The starting design was a 72-residue minibinder that laid its three β-strands against strands of acetyl-CoA carboxylase from Pediococcus, while its first helix and the following loop reached a neighbouring loop of the target. Nothing was assayed, and all structures and effects on binding are a model's predictions.

Target sequence: MIETSEQAAKLILERLEKDFSRHSRTIYQMLIVRDRFDEVYNFFLEIKPKDRREKSIPLHTLDNYELTYLEAVINALRQQTQITMQFKGFEGLIWPQAQTRIAKG

Starting design: MILPKEEGLKLLKAYVKYDPDDVTLEELEELEKEGAEIIVTYLEELDGRNFYYARIFTVDGKVINVYFSQKV

A model of the two together, with the target as the first chain:
């Protein structure tokens, strides 16, 4: 079954909400990793409590390696969450539709 | 769950050999020789993949993070 960008975003949000809670002393960040080895995009939730060790929770993997597909997933996510997003492995890449540089992560 | 050192290093080296974005295999081996502490944590299995998080603590106080996964 082929996953749409809307379905992917919904799943990521559902898994994010399981571990996301509004704690005043905890930083929550979503990390998107370009895995050139397997040609996938991996999504992690990073939880950074002020006085405890960081932990990372995998959220989802996008097997569709097209950057246009990733851009659509990111756009759908940004309509539903304001979480900070960091991108790793995207140096030099440009969002195909927005025509802007992908932020360094 | 923190992996045994040899197991974690094998997984990390296999990954960085093919995806040297955060650290190359040569850099990783040099850091290891210099005494860097390398911790590889198994996170969980999700969607037919095992997920890992590696932290490399260099002797000069830097931290290199490598997030990766491996198909089951």
């Amino acid at each position: 079954m082929i996953e749409t960008s809307e379905q992917a975003a919904k799943l990521i949000l559902e898994r994010l909400e399981k571990d996301f809670s509004r704690h005043s002393r905890t930083i929550y960040q979503m990390l998107i990793v370009r895995d050139r080895f397997d040609e996938v995009y991996n999504f992690f939730l990073e939880i950074k409590p002020k006085d405890r060790r960081e932990k990372s929770i995998p959220l989802h993997t996008l097997d569709n390696y097209e950057l246009t597909y990733l851009e659509a997933v990111i756009n759908a996510l940004r309509q539903q969450t304001q979480i900070t997003m960091q991108f790793k492995g995207f140096e030099g890449l440009i969002w195909p539709q927005a025509q802007t540089r992908i932020a360094k992560g | 769950m923190i992996l045994p050192k040899e197991e974690g290093l094998k997984l990390l080296k296999a990954y960085v050999k093919y995806d040297p974005d955060d650290v190359t295999l040569e850099e990783l081996e040099e850091l290891e020789k210099e005494g860097a502490e390398i911790i590889v944590t198994y996170l969980e299995e999700l969607d037919g993949r095992n997920f890992y998080y590696a932290r490399i603590f260099t002797v000069d106080g830097k931290v290199i993070n490598v997030y990766f996964s491996q198909k089951v």

At the centre, binder Leu43, Phe51 and Tyr67 covered the surface around target Phe44 and Pro58. Around them, binder Asp19 and Asp21 formed salt bridges with target Arg36, binder Asp22 with target Lys88, binder Asp47 with target Arg15, and binder Arg49 with target Asp38. Each design made one substitution in the parent, the best binder up to that point.

The first design changed arginine 49 to aspartate. On the second strand, the arginine had paired with target Asp38 and rested against Thr61. Computed binding went down sharply. No reliable pose emerged, but an acid facing Asp38 would presumably turn attraction into repulsion.

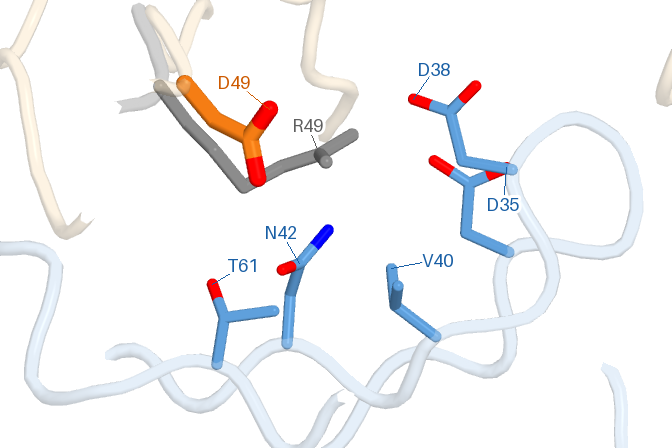
Arginine 49 (gray) to aspartate (orange), overlaid on the parent's pose, with target Asp35, Asp38 and Thr61 in blue. In every panel, a dashed line is a polar contact in that particular model; only those that persist from model to model count as bonds in the text.

Leucine 43 to isoleucine altered a first-strand residue that touched target Phe44, Ser56 and Pro58. The design was a poorer predicted binder. It could not be placed on the target with confidence, so a poor fit of the β-branched side chain is only a conjecture.

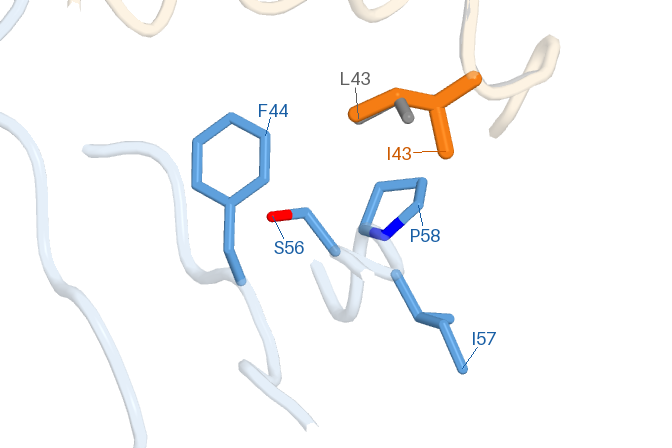
Leucine 43 to isoleucine, beside target Phe44, Ser56 and Pro58.

Aspartate 19 to asparagine removed a loop charge that paired with target Arg36 and lay close to Asp35. The result was a large predicted gain, and this design became the parent. The amide hydrogen-bonded to both target residues and kept the bond to the Arg36 backbone, while binder Arg49 gained a salt bridge to target Asp35. Relief of the repulsion between acids probably outweighed the lost ion pair.

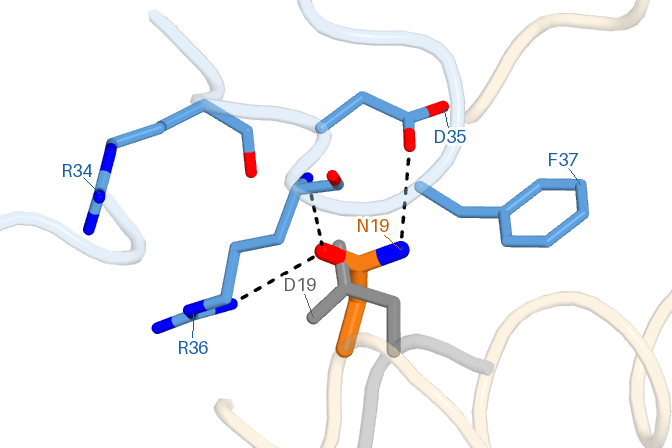
Aspartate 19 to asparagine, beside target Asp35 and Arg36.

On the second strand, phenylalanine 51 to isoleucine replaced a ring lying against target Asn42, Phe44 and Pro58. Predicted affinity fell steeply. Isoleucine no longer reached Asn42, and binder Leu43 lost touch with target Pro58, suggesting that the ring both covered the surface and supported nearby packing.

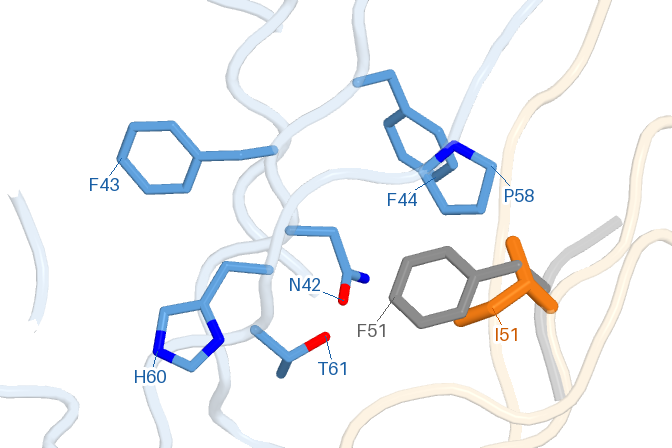
Phenylalanine 51 to isoleucine, with target Asn42, Phe44 and Pro58.

Glutamate 44 to tryptophan enlarged a first-strand residue that leaned on target Pro58. This was predicted to be strongly deleterious. The indole kept that contact and added target Ile57, so the contacts did not explain the loss.

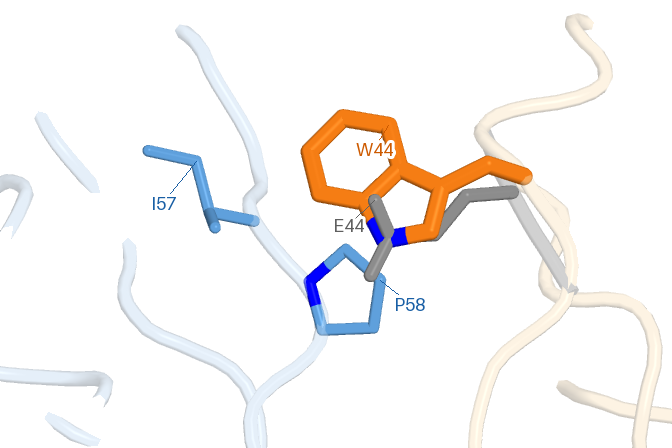
Glutamate 44 to tryptophan, with target Ile57 and Pro58.

Arginine 55 to asparagine shortened a second-strand side chain that only grazed target Arg53. Computed binding hardly moved, and the parent was retained. Asparagine had no lasting target contact, though binder Tyr67 gained a hydrogen bond to target Glu54. The position apparently contributed little in this parent.

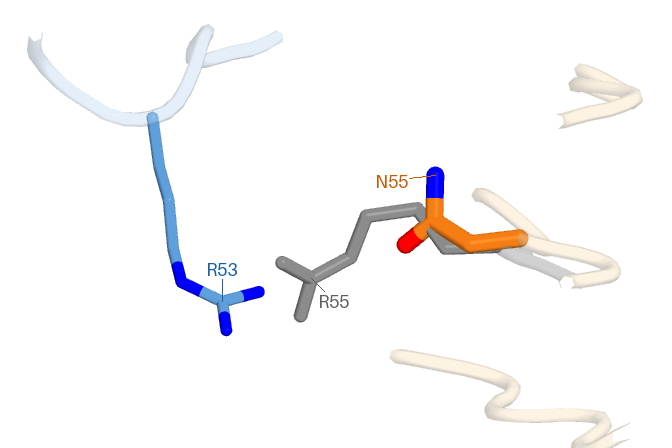
Arginine 55 to asparagine, near target Arg53.

In the first helix, tyrosine 18 to glutamate exchanged a ring resting on target Phe37 for an acid. Predicted affinity fell. Glutamate still touched Phe37 but was probably a poorer partner for its nonpolar ring. Other contacts also lapsed, including a hydrogen bond from binder Asn19 to target Arg36.

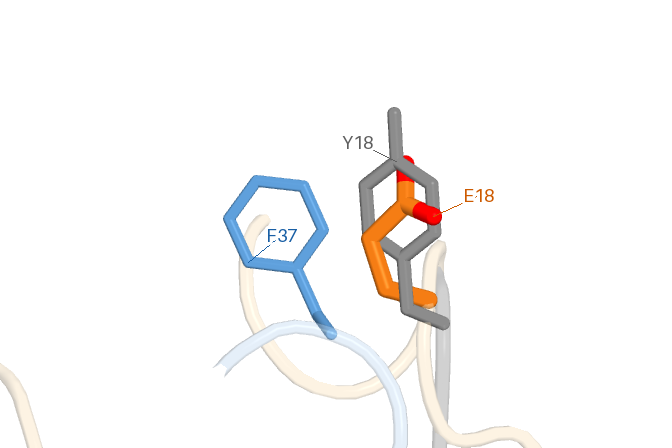
Tyrosine 18 to glutamate, beside target Phe37.

Glutamate 44 to aspartate shortened the acid next to target Pro58. The substitution was predicted to be neutral and was not kept. Aspartate held the same contact, so the acid's length seemed unimportant.

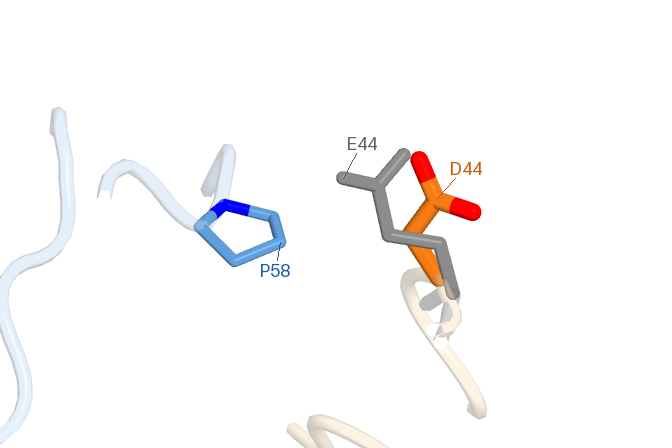
Glutamate 44 to aspartate, beside target Pro58.

Aspartate 47 to glutamine changed a loop residue that paired with target Arg15 and hydrogen-bonded to His60 and the Thr61 backbone. Computed binding went up, and the substitution was carried forward. Glutamine kept the hydrogen bonds and also lay against His60 and Thr61, while binder Glu44 took over the salt bridge to target Arg15. The longer side chain seemingly added packing at little electrostatic cost.

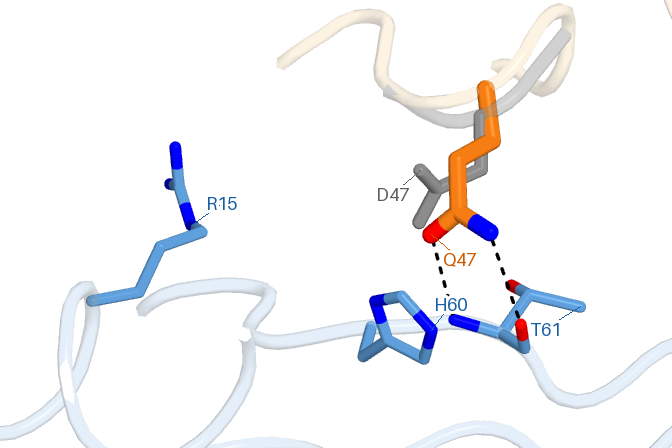
Aspartate 47 to glutamine, with target Arg15, His60 and Thr61.

Tyrosine 53 to phenylalanine removed the hydroxyl from a second-strand residue that hydrogen-bonded to target Glu54 and touched Ser56. Predicted affinity was about the same, and tyrosine stayed. The ring still met Ser56, and binder Asn65 now bonded to target Glu54, perhaps compensating.

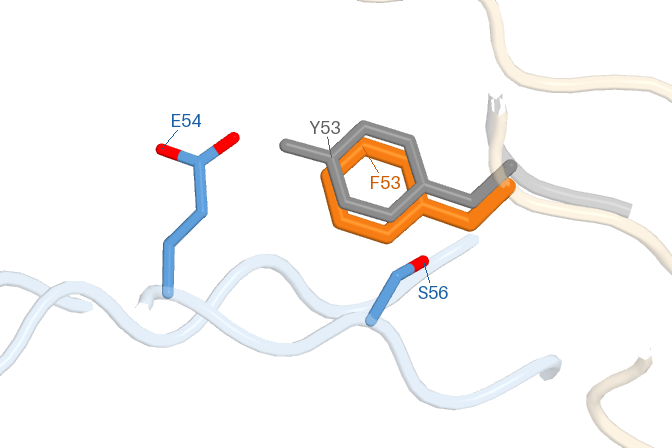
Tyrosine 53 to phenylalanine, with target Glu54 and Ser56.

Leucine 43 to tyrosine put a ring where leucine had met target Phe44, Ser56 and Pro58. A predicted loss followed. Tyrosine lay on Ile57 and Pro58 instead, and binder Tyr53 lost its hold on target Glu54 and Ser56, although contacts formed elsewhere. Together with the isoleucine result, this suggested a site suited to leucine's particular shape.

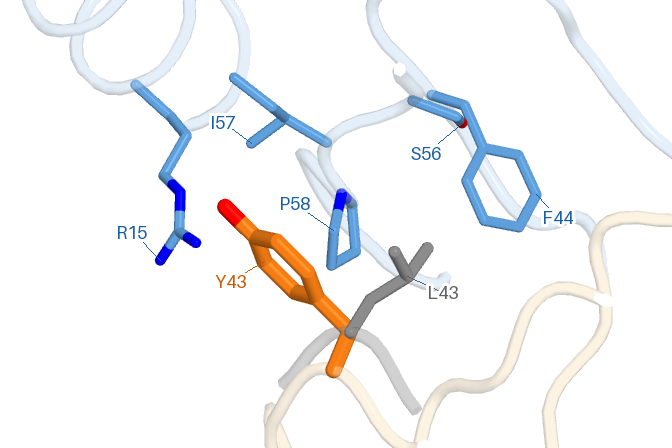
Leucine 43 to tyrosine, with target Phe44, Ser56, Ile57 and Pro58.

Leucine 46 to threonine placed a smaller, polar residue at a loop position that contacted target Arg15, Pro58 and Leu59. Computed binding went down. Threonine merely brushed Pro58 and probably lacked the nonpolar reach to cover this patch.

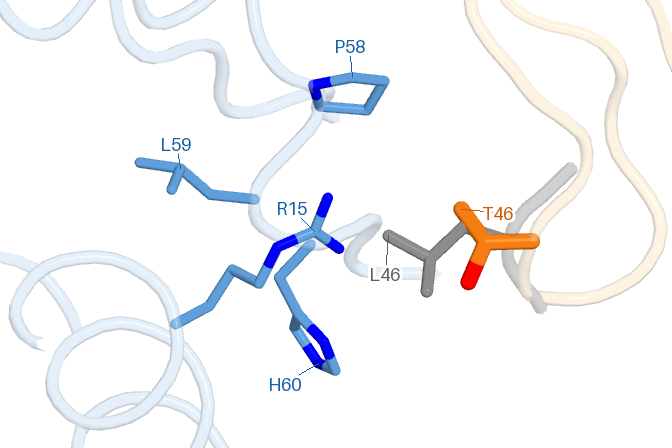
Leucine 46 to threonine, with target Arg15, Pro58 and Leu59.

On the third strand, serine 69 to histidine enlarged a residue hydrogen-bonded to target Asn42. This design was a much poorer predicted binder. Histidine bonded to target Asp35 and Asp38 as well as Asn42, but binder Arg49 lost its salt bridges to both acids and paired with target Asp63. The new hydrogen bonds apparently displaced more valuable ion pairs.

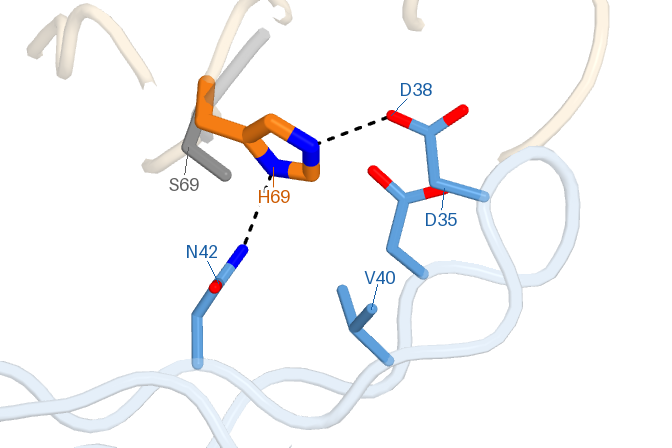
Serine 69 to histidine, with target Asp35, Asp38 and Asn42.

Asparagine 19 to aspartate put the original acid in place of the amide bonded to target Asp35 and Arg36. Predicted affinity dropped sharply. The salt bridge to Arg36 returned, but so did the like charge beside Asp35, supporting the earlier inference that repulsion dominated here.

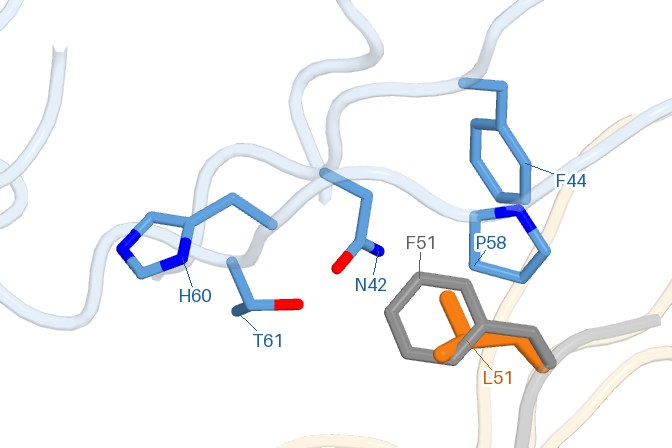
Phenylalanine 51 to leucine, with target Asn42, Phe44 and Pro58.



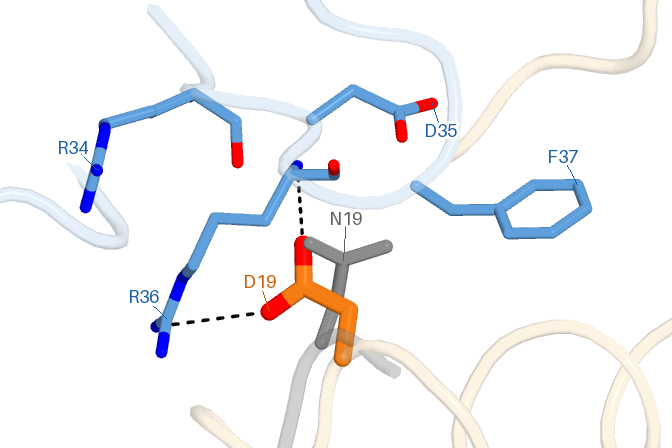
Asparagine 19 to aspartate, beside target Asp35 and Arg36.

Just before that reversion, phenylalanine 51 to leucine had been tried in the same parent, replacing the ring over target Asn42, Phe44 and Pro58. It was predicted to be deleterious. Like isoleucine, leucine missed Asn42, and binder Leu46 shifted from target Arg15 and Leu59 to His60. Neither aliphatic residue seemed able to match the ring's breadth.

Tyrosine 67 to alanine cut back a third-strand side chain that touched target Leu31, Phe44, Glu46 and Ser56. Predicted affinity rose, and the design became the parent. Alanine kept only Phe44, but binder Arg55 settled against target Arg53 and bonded to the Glu54 backbone, and binder Asn65 also bonded to target Glu54. Removing the ring may have let these strands sit closer.

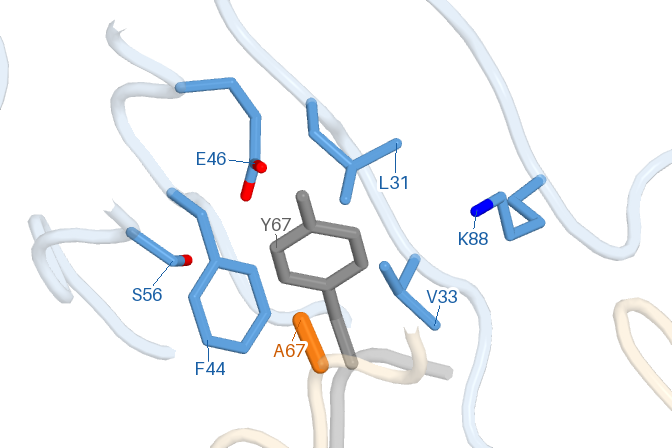
Tyrosine 67 to alanine, with target Leu31, Phe44, Glu46 and Ser56.

Tyrosine 18 to phenylalanine took the hydroxyl off the ring against target Phe37. Computed binding was essentially unchanged, and the parent stood. The contact persisted, which, alongside the glutamate result, implied that the ring mattered more than its hydroxyl.

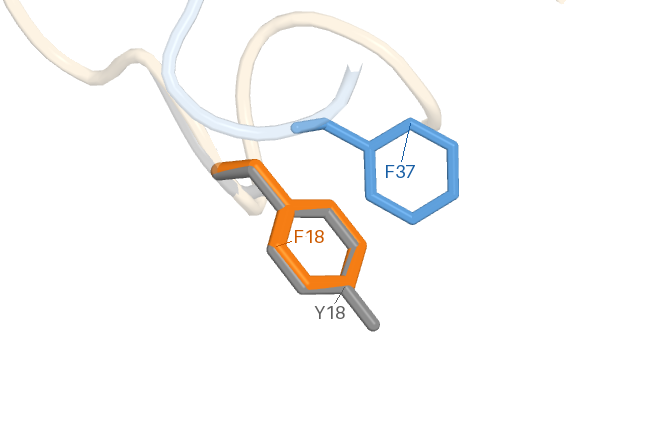
Tyrosine 18 to phenylalanine, beside target Phe37.

The best design combined aspartate 19 to asparagine, aspartate 47 to glutamine and tyrosine 67 to alanine. It was a far better predicted binder than the start, with a confidently modelled interface.

Final design: MILPKEEGLKLLKAYVKYNPDDVTLEELEELEKEGAEIIVTYLEELQGRNFYYARIFTVDGKVINVAFSQKV

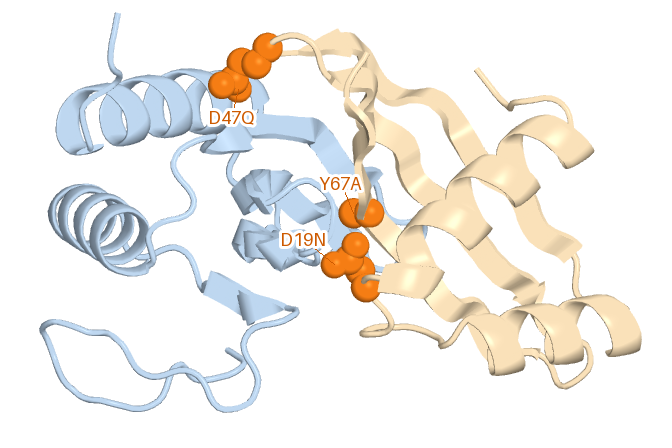
The final complex, with the target pale blue, the binder pale orange and the substituted side chains as orange spheres.

The predictions favored a closely fitted nonpolar centre: binder Phe51, Leu43 and Leu46 on the surface around target Phe44 and Pro58, with a small residue at binder position 67. They also favored an aromatic ring at binder position 18 against target Phe37. At the polar rim, they preferred neutral amides at binder positions 19 and 47, facing target Asp35 and Arg36 on one side and His60 and Thr61 on the other. Binder Arg49 suited target Asp35 and Asp38, with the small binder Ser69 apparently leaving it room. The substitutions to avoid, by these predictions, were acids at binder positions 18, 19 and 49, tryptophan at 44, histidine at 69, aliphatic replacements at 51, threonine at 46, and β-branching or a ring at 43.